Biochemist: Which surface of the target, the archaeal large ribosomal subunit protein uL29, does this antibody Fv cover?

The target sequence is: MPILRMSQIREMSREDQERRLEEFRTELSKVKTMIKAGGSIENPGRVKALKKTIARVLTVMREEELAS

The starting Fv is: VH: QVQLVQSGAEVKKPGSSVKVSCKASGGTFSTSWIHWVRQAPGQGLEWMGGILVGFDDTDYNQRFKGRVTITADESTSTAYMELSSLRSEDTAVYYCARPPDDEYTSSIWAYWGQGTLVTVSS VL: DIVMTQTPLSLSVTPGQPASISCRSSQSLSSEKKRTYVHWYLQKPGQSPQLLIYFGSKRFSGVPDRFSGSGSGTDFTLKISRVEAEDVGVYYCMQGWSDPITFGQGTKLEIK

Co-folded model of the target and the binder:
Amino acid sequence: MPILRMSQIREMSREDQERRLEEFRTELSKVKTMIKAGGSIENPGRVKALKKTIARVLTVMREEELAS
Amino acid sequence: QVQLVQSGAEVKKPGSSVKVSCKASGGTFSTSWIHWVRQAPGQGLEWMGGILVGFDDTDYNQRFKGRVTITADESTSTAYMELSSLRSEDTAVYYCARPPDDEYTSSIWAYWGQGTLVTVSS
Amino acid sequence: DIVMTQTPLSLSVTPGQPASISCRSSQSLSSEKKRTYVHWYLQKPGQSPQLLIYFGSKRFSGVPDRFSGSGSGTDFTLKISRVEAEDVGVYYCMQGWSDPITFGQGTKLEIK
Repeated sequence: MPILRMSQIREMSREDQERRLEEFRTELSKVKTMIKAGGSIENPGRVKALKKTIARVLTVMREEELAS
Repeated sequence: QVQLVQSGAEVKKPGSSVKVSCKASGGTFSTSWIHWVRQAPGQGLEWMGGILVGFDDTDYNQRFKGRVTITADESTSTAYMELSSLRSEDTAVYYCARPPDDEYTSSIWAYWGQGTLVTVSS
Repeated sequence: DIVMTQTPLSLSVTPGQPASISCRSSQSLSSEKKRTYVHWYLQKPGQSPQLLIYFGSKRFSGVPDRFSGSGSGTDFTLKISRVEAEDVGVYYCMQGWSDPITFGQGTKLEIK
């Protein structure tokens, strides 16, 4: 499960940051739907990793707003 | 207005653990980073780690070799830093610090606790 | 780890005179978008650190305009146009680019 480092996110354009954020949010939604439908409970760490990565992207985006 | 109030000074023996609390008031706790920084007597500032509260996203300075545990309790708006296997060189003032924004800011620390002196002596 | 090197480590200034503190990083702290991840703090005697300058050059709320920051890449400067007695303390630069977050060694400013 890829976890982005803060510095990697800081190197991205805002467009790339927004695209990656949407990708992670979509993946999180799919994983939650699979769990709710009685699917495999394999890898509860995946939900945590996705939430953590989303939080990091949002953190960088907010920093950049404060910097401008 | 954000305020950070830390627990009181502690005297510890080598080999023990200390847990310092940092109670936040004002602002939104669950989407805030809380960082921990220490300062040995007459020395500079050293980052220990931080937590993004609502996401349990912790980052640690590896210099502490896993001796630091940072946690938070959203119901009490309190963050904690626990340092284990204490040594005399861990004698320092320990600070918590927080960004000025209630959302997802990490590297700009506008609000600092008053500091907690931890003394490690045999 | 990113090393932050401050110079000078100690500075003695006559009131009303300017002061300049340099901070050099071991690698670039500027993003592709030219955001500079350097922040400056002042620790007055007996107090917690207080934020002065963030993102290299922005003054935090309530910080007097005699404080200014500049620089990009690896070289950063904090300037005080006219030092006052209340400016006594230790100044730290901090990099917020990557973990571990690191500080310069500090620059102690005194009045002579």

Structural biologist: It lies along the C-terminal helix and reaches a neighbouring patch near the N-terminus. All the structures and binding effects we discuss are predicted, and none is measured. HC and LC mark the antibody's heavy and light chains, each numbered sequentially. The reference is the best design so far, initially the starting Fv.

Biochemist: What is the expected affinity change for HC Ile34→Val?

Structural biologist: None to speak of, so the reference stays. This CDR-H1 position makes no lasting target contact with either side chain, which probably explains why trimming a carbon is tolerated. Elsewhere, HC Thr105 loses its packing against target Arg62, at no evident cost.

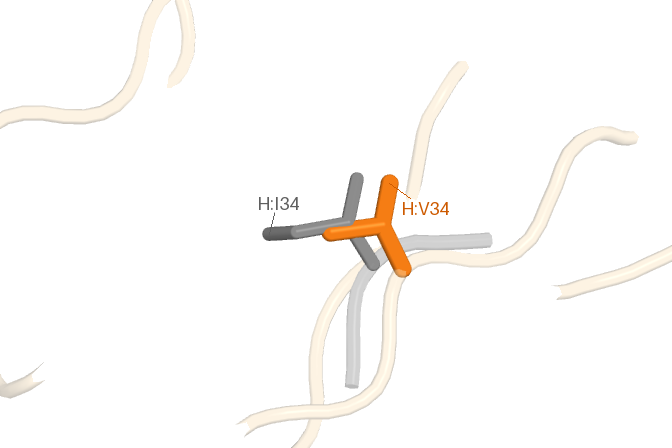
HC Ile34→Val is shown with the old side chain gray and the new one orange; target residues, blue in these close-ups, are too distant to appear here. The close-ups each come from a single predicted structure, whose polar contacts are dashed; some don't hold up in repeat predictions, and the text doesn't count them.

Biochemist: Does the LC Tyr37→Ala variant outperform the reference at binding?

Structural biologist: No, it is predicted to underperform. The tyrosine, in CDR-L1, rests against target Arg10. Alanine removes the ring and presumably that support, but the variant cannot be placed reliably on the target, so its contacts are unknown.

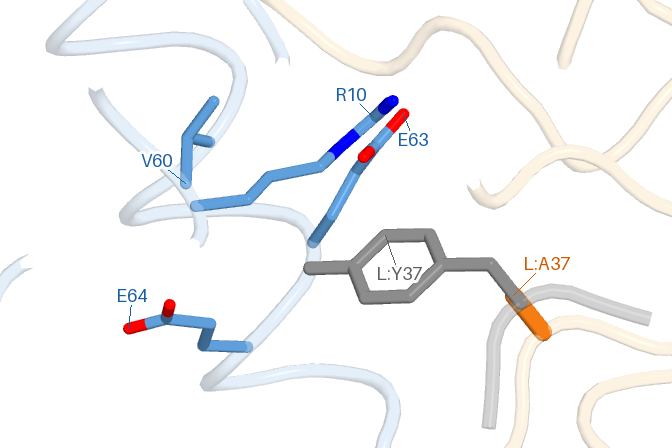
LC Tyr37→Ala is shown with target Arg10, Val60, Glu63 and Glu64.

Biochemist: Rank LC Lys58→Ile against the reference: which binds more strongly?

Structural biologist: The reference does, by prediction. This CDR-L2 lysine lies against target Ala67 and Ser68 at the chain's end and hydrogen-bonds to the Ser68 backbone. Isoleucine's side chain cannot donate that bond. That is a plausible cause, though the variant yields no dependable structure to confirm it.

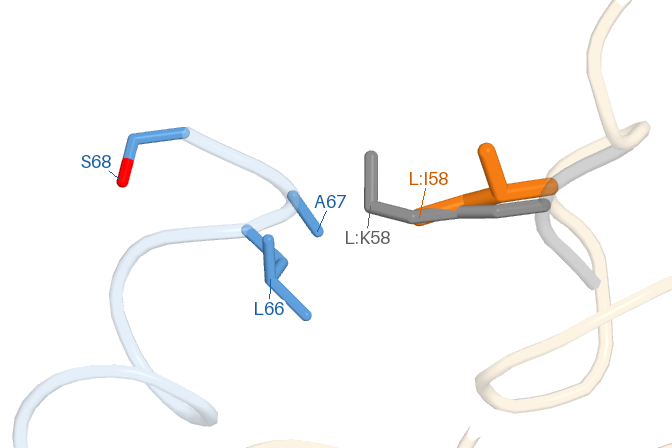
LC Lys58→Ile is shown beside target Leu66, Ala67 and Ser68.

Biochemist: How is affinity expected to change with LC Trp97→Gln?

Structural biologist: Hardly at all, and tryptophan stays. From CDR-L3, it packs against target Arg10 and Glu11 and makes a backbone hydrogen bond to Arg10. Glutamine only grazes target Ser7 and Arg10, and LC Lys33 loses its packing against target Glu64. The large ring therefore seems dispensable.

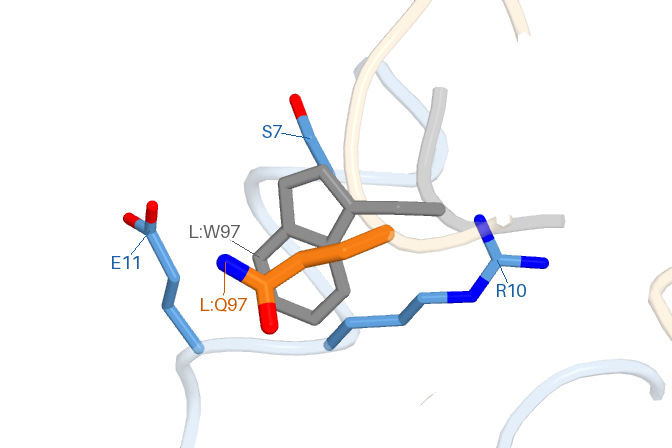
LC Trp97→Gln is shown with target Ser7, Arg10 and Glu11.

Biochemist: Does HC Leu52→Tyr bind better than the reference?

Structural biologist: No, its computed binding is weaker. The CDR-H2 leucine just brushes target Ala55 and Thr59 on the helix. Tyrosine may be too bulky for that space, but the variant's placement is too uncertain to show a clash.

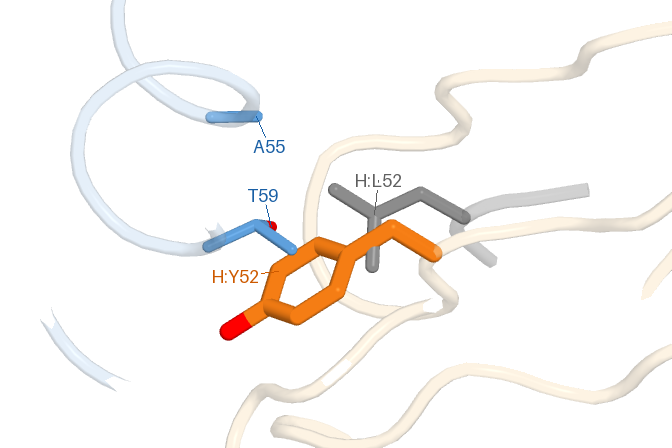
HC Leu52→Tyr is shown near target Ala55 and Thr59.

Biochemist: Which binds more strongly, HC Trp33→Leu or the reference?

Structural biologist: The reference, by a wide predicted margin. The CDR-H1 tryptophan hydrogen-bonds to target Thr59, in the middle of the covered helix. Leucine remains hydrophobic but has neither the indole NH nor the broad ring, and either loss could matter. No convincing bound arrangement emerges for it.

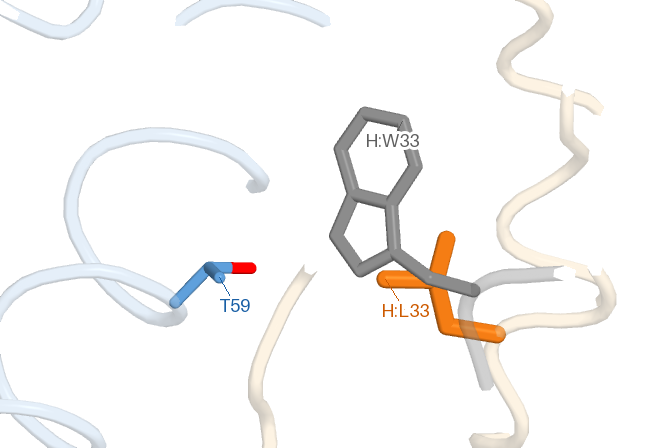
HC Trp33→Leu is shown with target Thr59.

Biochemist: What affinity change should we expect from LC Lys33→Asn?

Structural biologist: Essentially none is predicted, so lysine stays. In CDR-L1, it hydrogen-bonds to the backbone of target Met12 and meets target Glu64 through packing and a salt bridge. Asparagine keeps only the hydrogen bond. Packing also lapses between HC Thr105 and target Arg62, and between LC Phe55 and target Leu66. The salt bridge apparently adds little, as is common for charges exposed to water.

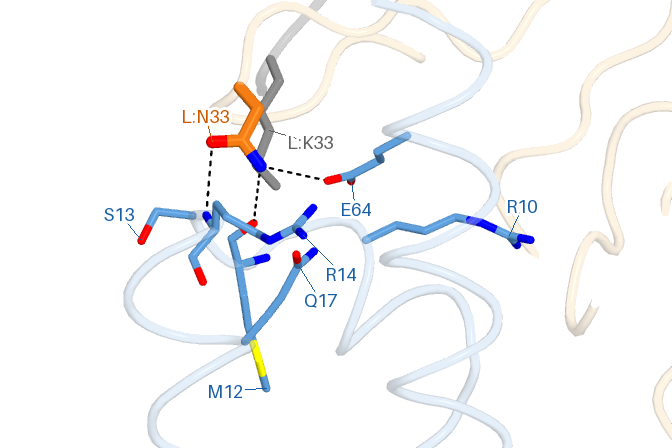
LC Lys33→Asn is shown among target Arg10, Met12, Ser13, Arg14, Gln17 and Glu64.

Biochemist: Does LC Phe55→Lys outperform the reference?

Structural biologist: No, it underperforms in the predictions. The CDR-L2 phenylalanine covers target Glu63, Leu66 and Ala67 at the helix's end. Lysine could in principle pair with the glutamate, but its position is unresolved. A flexible, charged side chain probably suits this largely nonpolar patch less well than a ring.

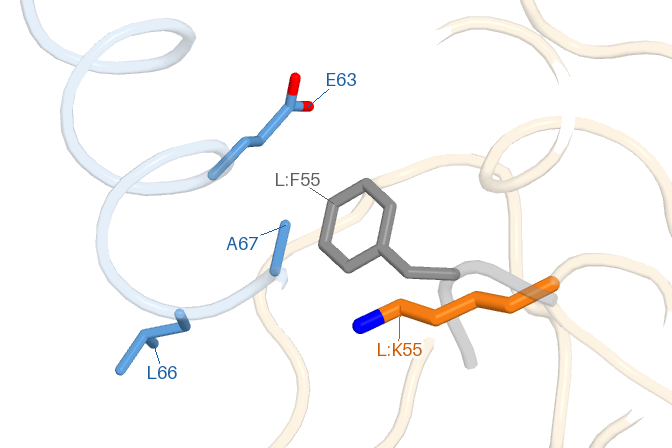
LC Phe55→Lys is shown with target Glu63, Leu66 and Ala67.

Biochemist: Where does HC Tyr104→Glu rank against the reference?

Structural biologist: The reference is predicted to bind far more strongly. This CDR-H3 tyrosine lies across target Ala55, Leu58 and Thr59, with a backbone hydrogen bond to Thr59. The glutamate variant has no trustworthy docked structure, but I suspect it pays both for losing the ring and for bringing a charge onto a mostly hydrophobic surface.

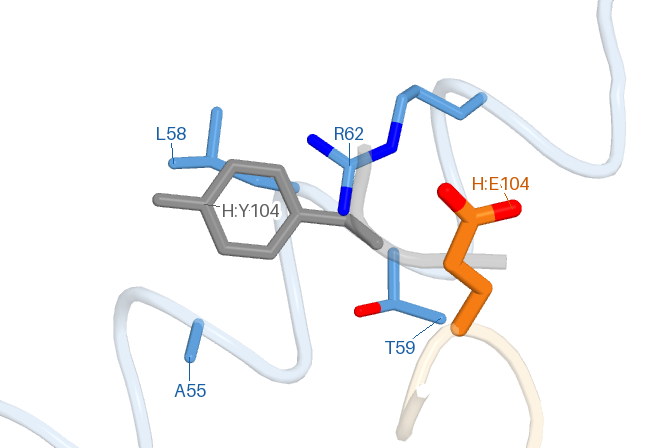
HC Tyr104→Glu is shown with target Ala55, Leu58, Thr59 and Arg62.

Biochemist: What is the expected affinity change for LC Lys58→Phe?

Structural biologist: A predicted decrease. As with isoleucine, the new contacts cannot be read with confidence. Both branched and aromatic hydrophobes fall short, which suggests that the target's chain end prefers lysine's charge or its hydrogen bond to the Ser68 backbone.

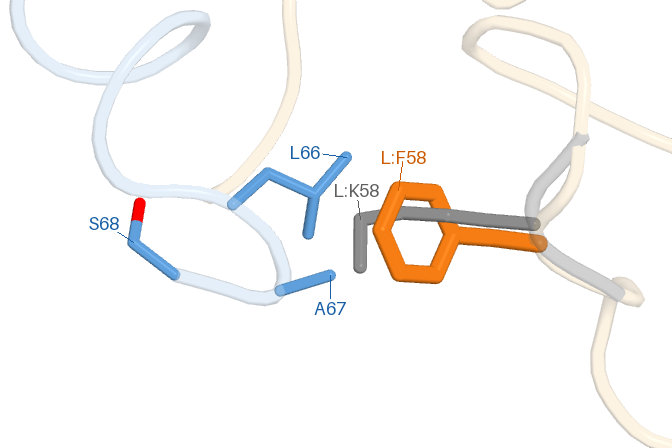
LC Lys58→Phe is shown beside target Leu66, Ala67 and Ser68.

Biochemist: Does HC Trp33→Thr beat the reference at binding?

Structural biologist: No, it is modelled as weaker. Threonine can form hydrogen bonds, but may be too short to reach target Thr59 as tryptophan does; how this variant sits remains unclear. Taken with leucine, it suggests that the position needs tryptophan's combination of size and a donor group.

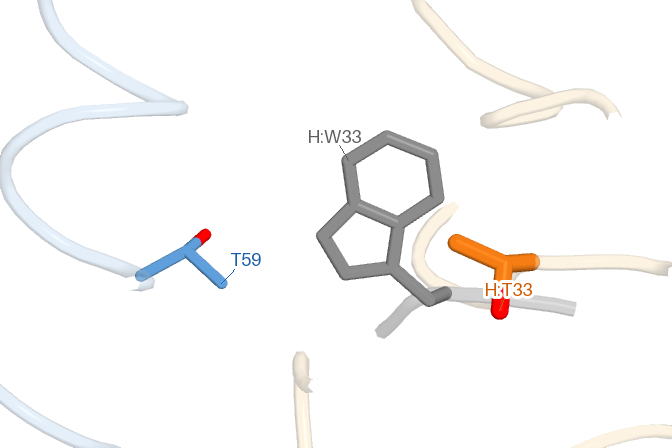
HC Trp33→Thr is shown with target Thr59.

Biochemist: Rank HC Ser106→Lys against the reference: which is stronger?

Structural biologist: The variant is predicted to be stronger, and it becomes the reference. The CDR-H3 serine only skims target Thr59 and Glu63, whereas lysine makes a backbone hydrogen bond to Glu63. Meanwhile, packing is lost between HC Thr105 and target Arg62, and between LC Trp97 and target Glu11. The new bond may account for the gain, perhaps helped by a positive charge near Glu63, although no salt bridge appears.

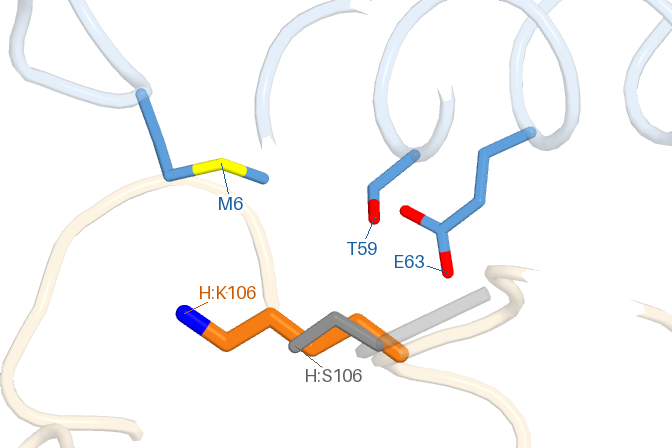
HC Ser106→Lys is shown with target Met6, Thr59 and Glu63.

Biochemist: With HC Lys106 in place, what affinity change is expected from HC Pro100→Ile?

Structural biologist: A computed increase, so the reference now carries both substitutions. The CDR-H3 proline has no persistent target contact, and isoleucine only lightly meets target Leu66. Farther off, HC Phe55 gains packing against target Ile54, and HC Asp57 gains a salt bridge to target Lys52. HC Asp56 loses a backbone hydrogen bond to that lysine, and HC Tyr104 loses packing against target Ala55 and Thr59. Replacing a rigid proline may let the antibody settle differently, but these mixed changes give no clear explanation.

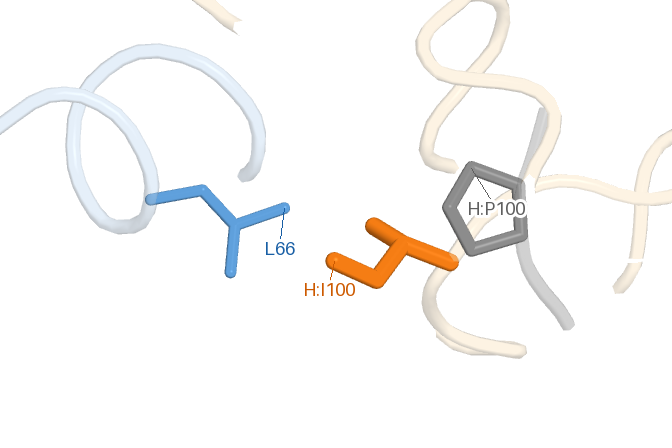
HC Pro100→Ile is shown with target Leu66.

Biochemist: Does LC Tyr37→Phe outperform this reference?

Structural biologist: No, it is predicted to underperform. Tyrosine leans on target Arg10, while phenylalanine meets target Glu63 instead. New packing of LC Glu32 against target Glu11 and LC Arg35 against target Glu64 does not make up the difference. Since alanine also falls short, I infer that the whole tyrosine matters, its hydroxyl perhaps helping to keep the ring beside Arg10.

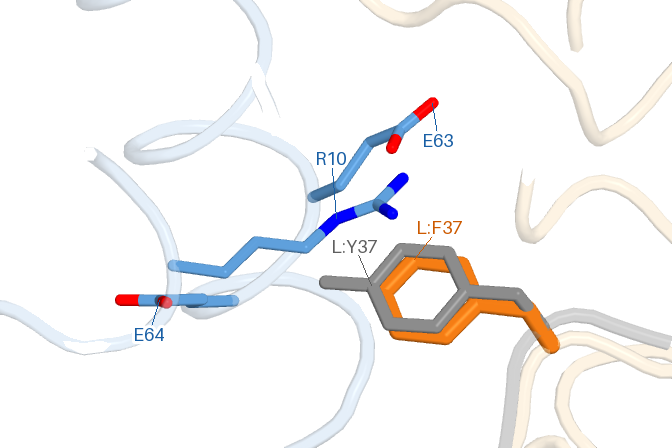
LC Tyr37→Phe is shown with target Arg10, Glu63 and Glu64.

Biochemist: Between LC Trp97→Asp and the reference, which binds more strongly?

Structural biologist: The reference, according to the predictions. Aspartate keeps the backbone hydrogen bond to target Arg10 but loses the packing and forms no salt bridge in return. HC Ser107 also loses its hydrogen bond to target Glu63, and LC Lys33 its packing against target Glu64. Because glutamine is tolerated, albeit in the starting Fv, the trouble may lie less in the missing ring than in a negative charge near target Glu11.

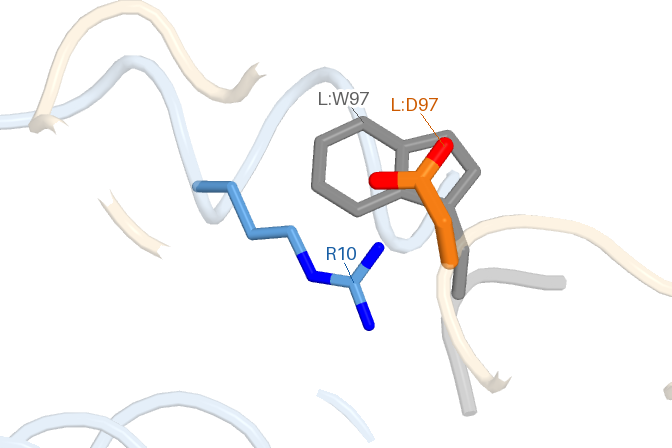
LC Trp97→Asp is shown with target Arg10.

Biochemist: Which design ranks best overall?

Structural biologist: The one combining HC Ser106→Lys and HC Pro100→Ile. It is predicted to bind far better than the starting Fv, with moderate confidence in the modelled interface.

Its sequence is: VH: QVQLVQSGAEVKKPGSSVKVSCKASGGTFSTSWIHWVRQAPGQGLEWMGGILVGFDDTDYNQRFKGRVTITADESTSTAYMELSSLRSEDTAVYYCARPIDDEYTKSIWAYWGQGTLVTVSS VL: DIVMTQTPLSLSVTPGQPASISCRSSQSLSSEKKRTYVHWYLQKPGQSPQLLIYFGSKRFSGVPDRFSGSGSGTDFTLKISRVEAEDVGVYYCMQGWSDPITFGQGTKLEIK

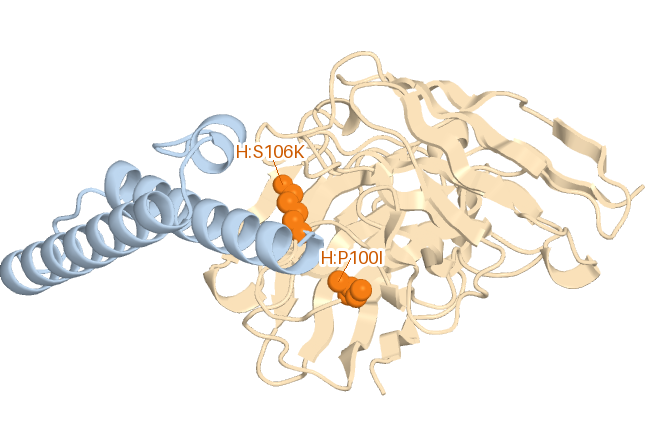
The whole complex is shown with the target pale blue, the antibody pale orange, and the side chains from HC Pro100→Ile and HC Ser106→Lys as orange spheres.

Biochemist: So what does this target want from a binder?

Structural biologist: Above all, the predictions favor aromatic residues at the middle of the helix: HC Trp33 hydrogen-bonding to target Thr59, and HC Tyr104 against target Leu58. In CDR-H3, they prefer isoleucine to proline at HC 100, and lysine to serine at HC 106, beside target Glu63. HC Asp57 and Asp59 pair with target Lys52 and Arg56, HC Asp101 pairs with target Arg62, and HC Phe55 lies along the helix, though no variant tests these positions.

On the light chain, they favor LC Phe55 over the helix's end, LC Lys58 donating a hydrogen bond to the target's terminal backbone, and LC Tyr37 against target Arg10. LC 33 and LC 97 each tolerate a neutral amide.

The predictions argue against smaller side chains at HC 33, tyrosine's bulk at HC 52, hydrophobes at LC 58 and losing the hydroxyl at LC 37. They also disfavor trading the rings at HC 104, LC 55 or LC 97 for the charged residues tried, even with an opposite charge nearby on the target.